# Side-chain preferences of a minibinder against a Kickxellaceae UspA domain-containing protein

Target sequence: MNIADANRPYTIVVRIDDSREGYAAAEYACSLCLKLKVKYRLIFLYVVALYKRSNLNLINRQTEQLNAEIRENAEDSMMKCKQFLSRFESLLSFEWISIKDEGNVGPIAAKFIKKELQTVVDLVVVGRSADTALKTIVGGHVSDYFMKTLEVPLMVVKDEFDVSDDE

Starting binder sequence: GEEEEERIFRQIADLMNMPEPTEEEAVRVLRAFFGTFDDDGPVEAIAEELRDGDYPPVLARVAQRLYEERRGR

In silico complex, binder last:
Amino acid sequence: MNIADANRPYTIVVRIDDSREGYAAAEYACSLCLKLKVKYRLIFLYVVALYKRSNLNLINRQTEQLNAEIRENAEDSMMKCKQFLSRFESLLSFEWISIKDEGNVGPIAAKFIKKELQTVVDLVVVGRSADTALKTIVGGHVSDYFMKTLEVPLMVVKDEFDVSDDE
Amino acid sequence: GEEEEERIFRQIADLMNMPEPTEEEAVRVLRAFFGTFDDDGPVEAIAEELRDGDYPPVLARVAQRLYEERRGR
């Protein structure tokens, strides 16, 4: 890292979504930035993951309907994320980026961080639900995908309320 | 019913978007999806898409196996 702070900030990308673990990751990253004694750049990345198109028309008709629902839900979720983050606006500076692509959150986010953001990323922060049974749907844990595919240092922020609580 | 078919179609869409599906996941979802068709044509078509498209190889392997089972061979 170059000690001459004016040239390159310490850049942190946080994958955020409207989930307990997503907000835990965001909060931790904000807390970390408040302790940094160097210039930083904090980026919150929201990914809208759409279903892929198929060669079968019947599947595509369902896919289009599902994607319309995903887009509507994503607008609501992004608004909630921005509202959550607003409580930090008086304390620190951050950027919001939303991207939309076909596929899964992990691969989409990783591709963006590696190839499209066009800046050196020093740390990626991502949440992880402690209850693995809740992740029975498509994509699995984003943190697992990042561990396998990103060469950037990764901070995984766990949701601590899975064990004794009904939760 | 229509609600069951929507659930099955959501499951197949989900499977086709998984970066690393397990064989068990693939078998469960593809078997249910293939079971919604009376004819072999749609089953063969999806097996071809999973083979030829950008999908994890396990999906093509399982789809081909289930297609062959369906034909009674």
């Amino acid at each position: 890292m170059n000690i001459a702070d004016a040239n390159r900030p310490y850049t942190i990308v946080v994958r955020i979504d409207d989930s307990r673990e997503g907000y835990a990751a965001a909060e931790y990253a904000c807390s970390l930035c408040l302790k940094l004694k160097v210039k930083y750049r904090l980026i919150f990345l929201y990914v809208v993951a759409l279903y892929k198109r198929s060669n079968l028309n019947l599947i595509n008709r369902q896919t289009e309907q599902l994607n319309a629902e995903i887009r509507e839900n994503a607008e609501d979720s992004m608004m909630k994320c921005k509202q959550f983050l607003s409580r930090f606006e008086s304390l620190l500076s951050f950027e919001w980026i939303s991207i939309k692509d076909e596929g899964n959150v992990g691969p989409i986010a990783a591709k963006f961080i590696k190839k499209e953001l066009q800046t050196v990323v020093d740390l990626v922060v991502v949440g992880r639900s402690a209850d693995t049974a809740l992740k029975t749907i498509v994509g699995g844990h984003v943190s697992d995908y990042f561990m396998k595919t990103l060469e950037v240092p990764l901070m995984v922020v766990k949701d601590e309320f899975d064990v004794s609580d009904d939760e | 019913g229509e609600e069951e078919e929507e659930r099955i179609f959501r499951q197949i869409a989900d499977l086709m978007n998984m970066p690393e599906p397990t064989e068990e996941e693939a078998v469960r979802v593809l078997r249910a999806f293939f079971g919604t068709f009376d004819d072999d044509g749609p089953v063969e078509a999806i097996a071809e898409e999973l083979r030829d498209g950008d999908y994890p190889p396990v999906l093509a392997r399982v789809a081909q196996r289930l297609y062959e089972e369906r034909r009674g061979r």

The target was a UspA domain-containing protein from Kickxellaceae, possibly one domain of a longer chain. The site centred on a target loop running from Y51 to L56 and on the following helix, which presented L58, I59, Q62, L66 and E69. Target N104, V138, G139 and K148 formed an adjoining patch.

The 73-residue binder started with helix 1 lying against the target helix, Y51 and K52. The loop after helix 1 reached the adjoining patch, while helix 3 met target S54, N55 and L56. All structures and binding outcomes described here were computed, and none was measured. Each mutant was made from the best design so far, called the template, and compared with it.

## Helix 3 and the target's S54–L56 loop

The I46L mutation altered a residue of binder helix 3 that rested against target L56. It was predicted to be strongly beneficial, and the mutant became the template. Leucine kept the L56 contact, while binder I12 and M16 gained contacts with target I59 and binder F33 reached L56. Leucine has the same volume as isoleucine but branches farther from the backbone, and this shape may have let the surrounding hydrophobic residues settle more closely on the target.

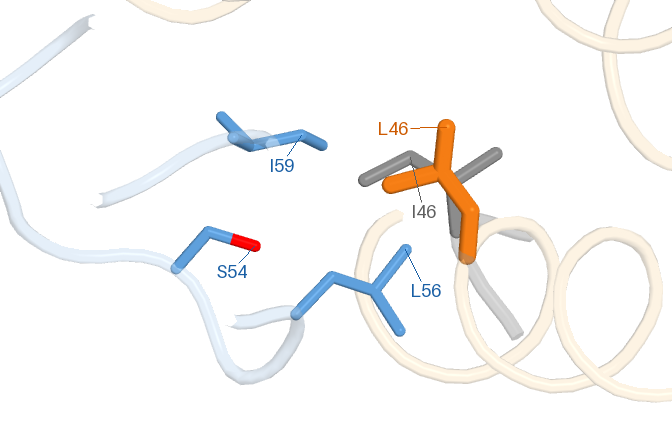
I46L is shown with target S54, L56 and I59, with the old side chain in gray, the new one in orange and target residues in blue. Dashes in these pictures mark polar contacts in a single prediction; the text follows the consensus of the predictions, so the two can differ.

One turn along the helix, E49I replaced a glutamate that lay against target S54 and N55 and hydrogen-bonded to S54 and the N55 backbone. The prediction was strongly deleterious, and the mutant could not be placed on the target with confidence. An isoleucine side chain cannot accept hydrogen bonds, so the binder probably lost a polar anchor on this loop.

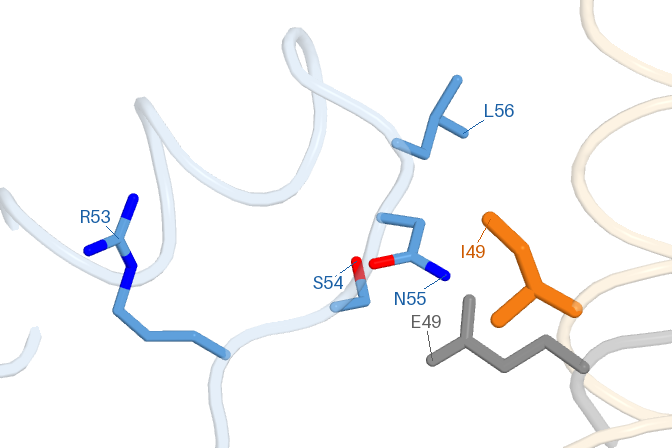
E49I is shown beside target R53, S54, N55 and L56.

## Helix 1 against target Y51 and I59

Binder I12 touched target I59 in the template, and I12L exchanged it for its isomer. This was predicted to be deleterious. Leucine still reached I59, but binder M16 no longer did, and the salt bridge between binder R10 and target E69 disappeared. Among other shifts, binder P19 traded target G139 for P107. The altered branching may have nudged helix 1 into a less favorable position.

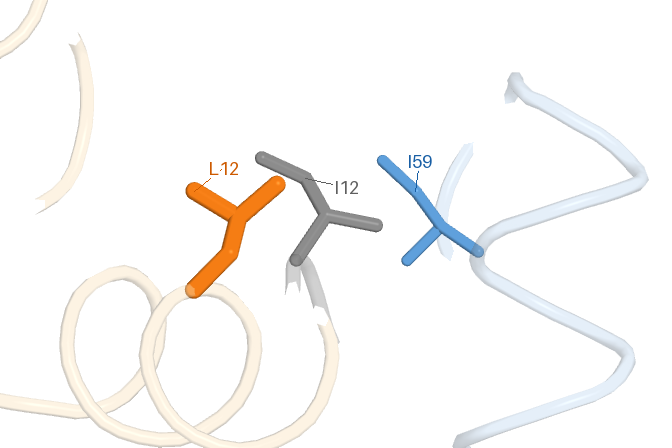
I12L is shown next to target I59.

A13F put an aromatic ring in place of a binder methyl group that sat against target Y51. It was predicted to be strongly deleterious, and no reliable bound arrangement emerged. There were thus no new contacts to inspect, but a plausible explanation was that helix 1 passed too close to the target here to accommodate a ring.

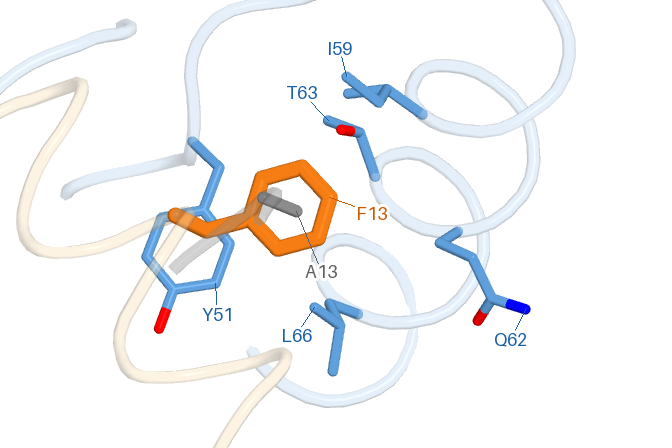
A13F is shown among target Y51, I59, Q62, T63 and L66.

In M16W, tryptophan replaced the binder methionine that shared target I59 with binder I12. The computed effect was strongly deleterious, with the binder's position left uncertain. Methionine can bend to follow a neighboring surface, whereas the broad, rigid indole probably could not fit the same space.

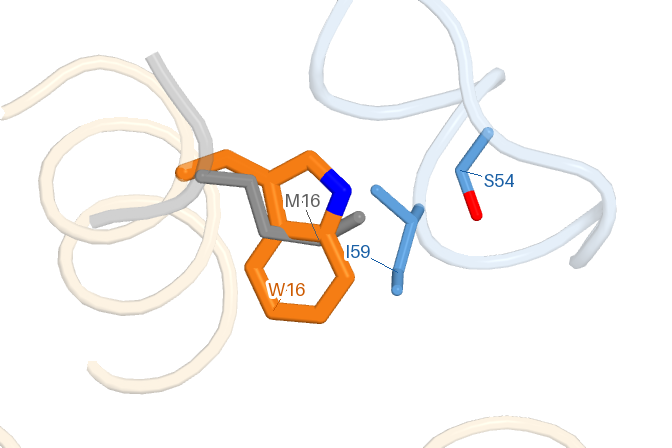
M16W is shown with target S54 and I59.

## Polar contacts along the target loop

E49S placed a short hydroxyl side chain where the binder's glutamate hydrogen-bonded to target S54 and the N55 backbone. This mutation was predicted to be strongly deleterious and yielded no dependable model of the complex. Together with E49I, it suggested that polarity alone was insufficient and that the loop called for glutamate's reach, its carboxylate, or both.

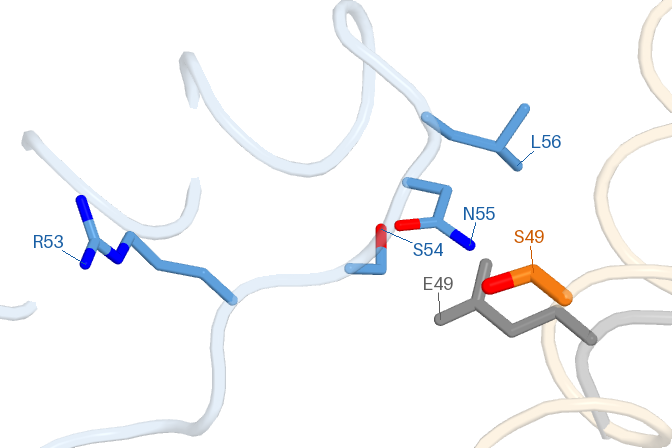
E49S is shown against the target loop from R53 to L56.

N17S shortened a residue at the end of binder helix 1 that leaned on target Y51 and hydrogen-bonded to the K52 backbone. The prediction was deleterious. Serine preserved the hydrogen bond but lost Y51. Elsewhere, binder R10, M16 and P19 parted from target E69, I59 and G139, respectively, although contacts appeared with target V138 and P107. Maintaining the bond with a shorter side chain may have required a less favorable fit.

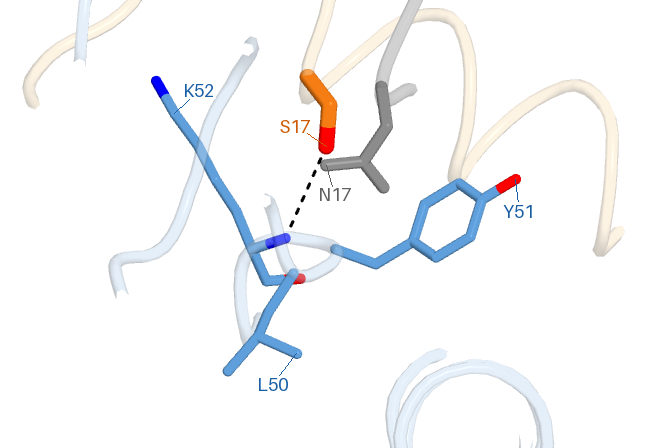
N17S is shown beside target L50, Y51 and K52.

## The hydrophobic patch at target L56, L58 and I59

L46Y introduced a phenol ring where the binder's leucine met target L56. It was predicted to be strongly deleterious, so leucine stayed. Tyrosine touched both L56 and L58, and binder F9 and A45 gained contacts with target I59 and L56, respectively. However, binder M16 lost I59 and binder F33 lost L56, contacts that had arrived with I46L. The ring probably wedged apart a cluster that leucine had allowed to close.

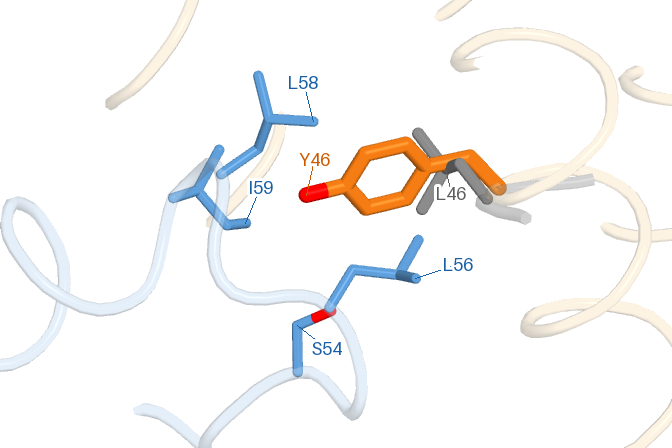
L46Y is shown with target S54, L56, L58 and I59.

Binder F9 in helix 1 lay against target L58 and Q62, and F9A cut it back to a methyl group. The change was predicted to be beneficial and joined I46L in the template. Alanine retained L58 and gave up Q62, while binder Y55 gained a contact with target K52. The ring may have hindered the seating of helix 1, although the contacts alone did not establish why.

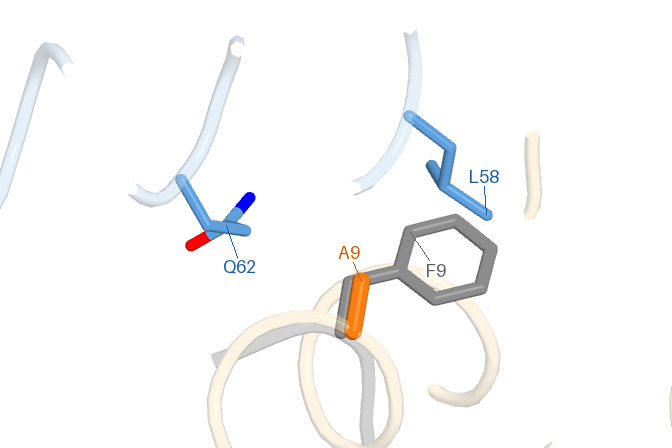
F9A is shown next to target L58 and Q62.

## The end of helix 1 and its adjoining loop

N17D swapped an amide for a carboxylate of similar size at the binder position touching target Y51 and hydrogen-bonding to the K52 backbone. A strongly deleterious effect was predicted. Aspartate stayed against Y51 but lost the hydrogen bond, and binder F33 and L46 both lost target I59. Asparagine and serine can each donate a hydrogen bond to a backbone carbonyl, whereas charged aspartate cannot, which probably explained the heavier penalty.

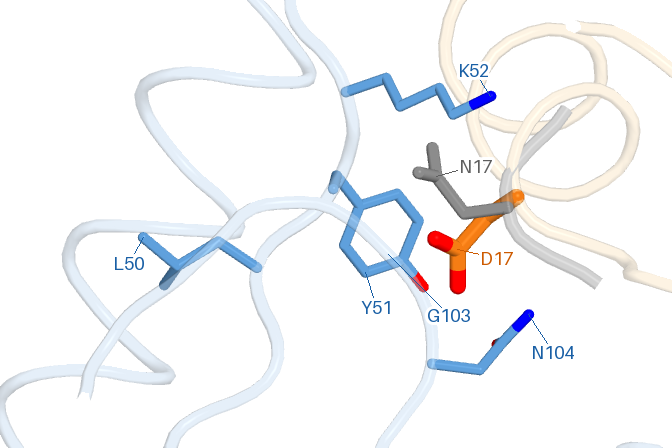
N17D is shown among target L50, Y51, K52, G103 and N104.

E20Q removed the charge from a binder loop residue that had no persistent target contact in this template. It was predicted to be neutral and was not carried forward. Glutamine only grazed target G139 and G140. E20 had formed a salt bridge with target K148 in the starting design, but that pairing came and went between models and probably contributed little.

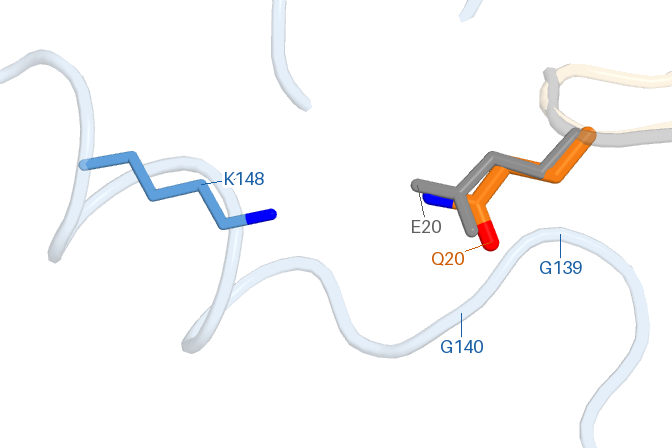
E20Q is shown with target G139, G140 and K148.

## The middle of helix 1

I12W enlarged the binder side chain resting on target I59. The mutation was predicted to be strongly deleterious. Tryptophan still touched I59, but the binder shifted on the target, and its A9, R10 and M16 lost their packing against L58, Q62 and I59, respectively. New hydrogen bonds to target K52 and the L50 backbone apparently did not compensate. With I12L, this suggested that both size and branching mattered at position 12.

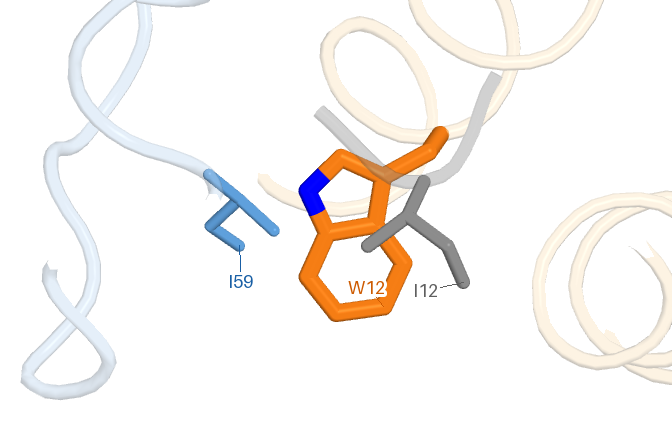
I12W is shown beside target I59.

A13V added branching to the small binder residue facing target Y51. It was predicted to be deleterious. Valine reached target Q62 and L66 as well as Y51, and binder E20 paired with target K148, but binder A9 came away from target L58. The penalty grew from valine to phenylalanine, consistent with a tight space in which additional contacts reflected crowding.

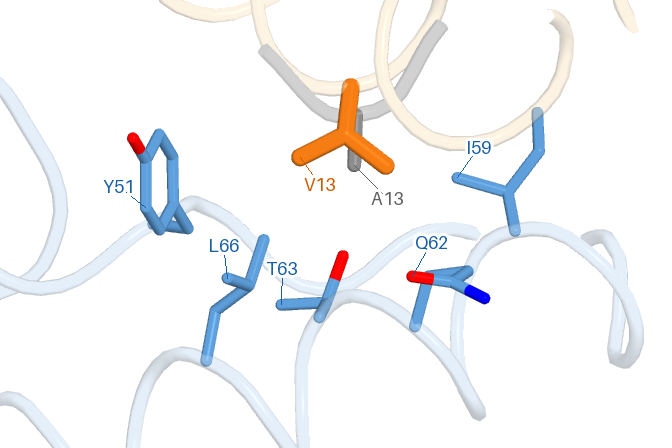
A13V is shown with target Y51, I59, Q62, T63 and L66.

## Around target Y51, K52 and N104

Binder Y55, in the loop after helix 3, lay against target K52, and Y55Q replaced its ring with a flexible amide side chain. The predicted effect was neutral, and the template kept tyrosine. Glutamine found no lasting partner on the target. Binder A45 gained target L56, while binder M16 and L46 lost target I59. The ring's contact therefore seemed dispensable, and losing the contact between M16 and I59 did not always bring a penalty.

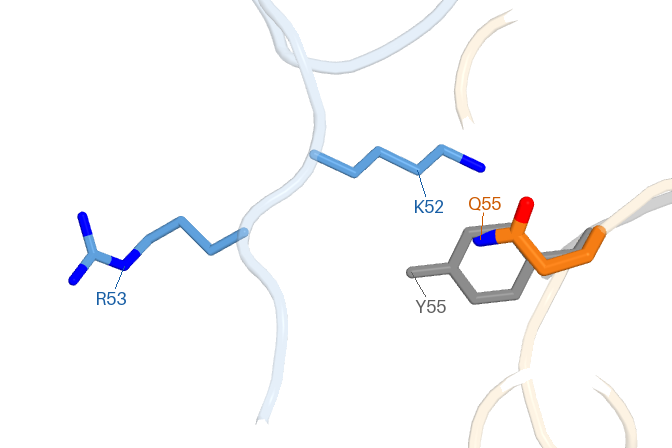
Y55Q is shown next to target K52 and R53.

N17S was also made in the template carrying F9A, where the binder's asparagine still touched target Y51 and bonded to the K52 backbone. Again the prediction was deleterious. This time serine kept both interactions, and its backbone formed a hydrogen bond to target N104. The contacts did not explain the penalty, though asparagine may have offered better bonding geometry in both templates.

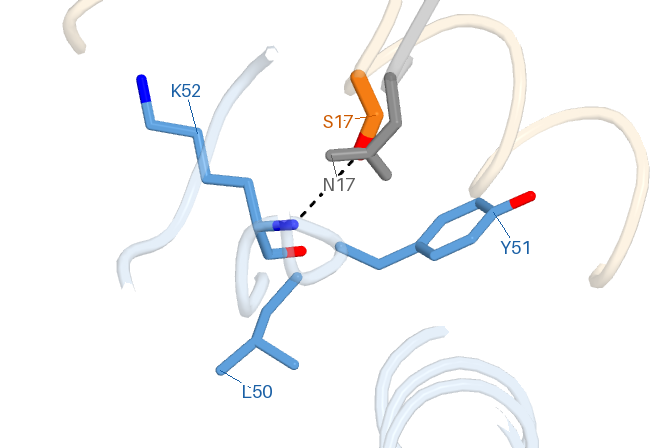
N17S is shown with target L50, Y51 and K52.

P19L changed a residue in the loop after binder helix 1 that sat against target N104 and G139. It was predicted to be beneficial and was carried into the template. Leucine kept both partners, the backbone of binder N17 gained a hydrogen bond to target N104, and binder E20 formed its salt bridge with target K148. Binder L46 lost target I59. Releasing proline's backbone constraint may have helped the loop conform to this patch, or leucine may simply have filled it better.

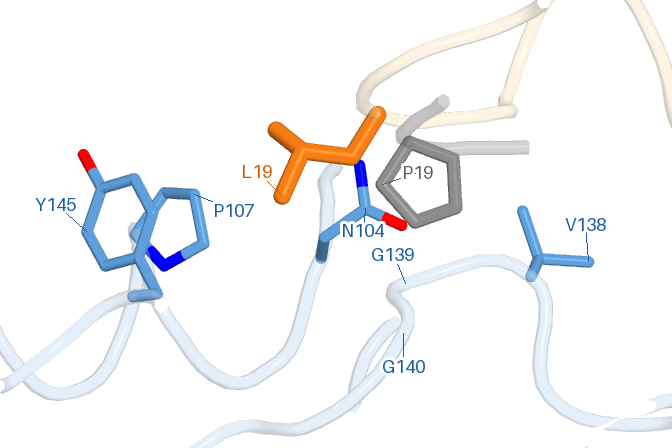
P19L is shown among target N104, P107, V138, G139, G140 and Y145.

D14I put a branched hydrocarbon in place of the helix 1 aspartate that hydrogen-bonded to target Y51. The mutation was predicted to be strongly deleterious, leaving no trustworthy placement of the binder. Isoleucine could not supply that bond, and it may have left the tyrosine without a polar partner inside the interface.

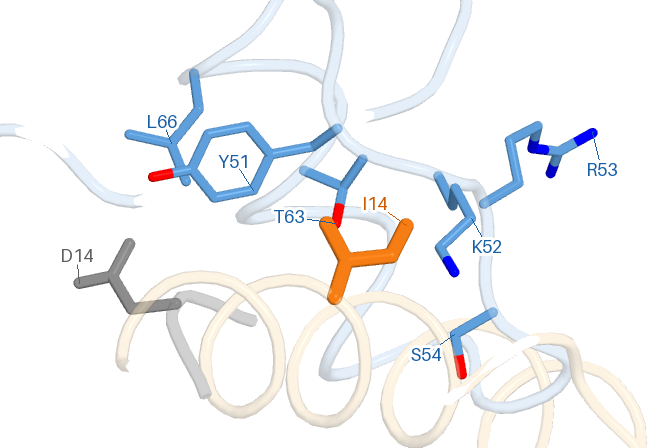
D14I, laid onto the template's pose, is shown with target Y51, K52, R53, S54, T63 and L66.

## The whole interface

The best design combined F9A, P19L and I46L, a set predicted to be strongly beneficial relative to the start, and its interface was modelled with confidence.

Final binder sequence: GEEEEERIARQIADLMNMLEPTEEEAVRVLRAFFGTFDDDGPVEALAEELRDGDYPPVLARVAQRLYEERRGR

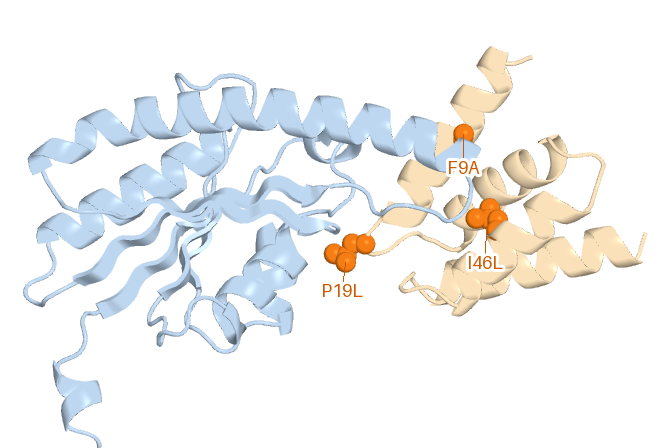
The whole final complex is shown with the target in pale blue, the binder in pale orange and the side chains that differ from the start as orange spheres.

The predictions favored a closely fitted aliphatic surface over target L56, L58 and I59, with leucine at binder position 46, isoleucine at 12 and methionine at 16. Alanine was preferred at 9 and 13, where helix 1 passed target L58 and Y51. Aromatic side chains fared worse at all of these positions, and even the choice between leucine and isoleucine mattered, in opposite directions at 12 and 46.

The favored polar anchors were binder D14 for target Y51, N17 for the K52 backbone, and E49 for S54 and the N55 backbone. Binder R10 also hydrogen-bonded to target Q62 and Q65 in the final model, but its importance was untested. In the binder's loops, leucine was preferred to proline at 19, while positions 20 and 55 tolerated glutamine. Above all, the predictions argued against adding bulk at 12, 13, 16 or 46, shortening the side chain at 17 or 49, placing a carboxylate at 17, or making 14 or 49 hydrophobic.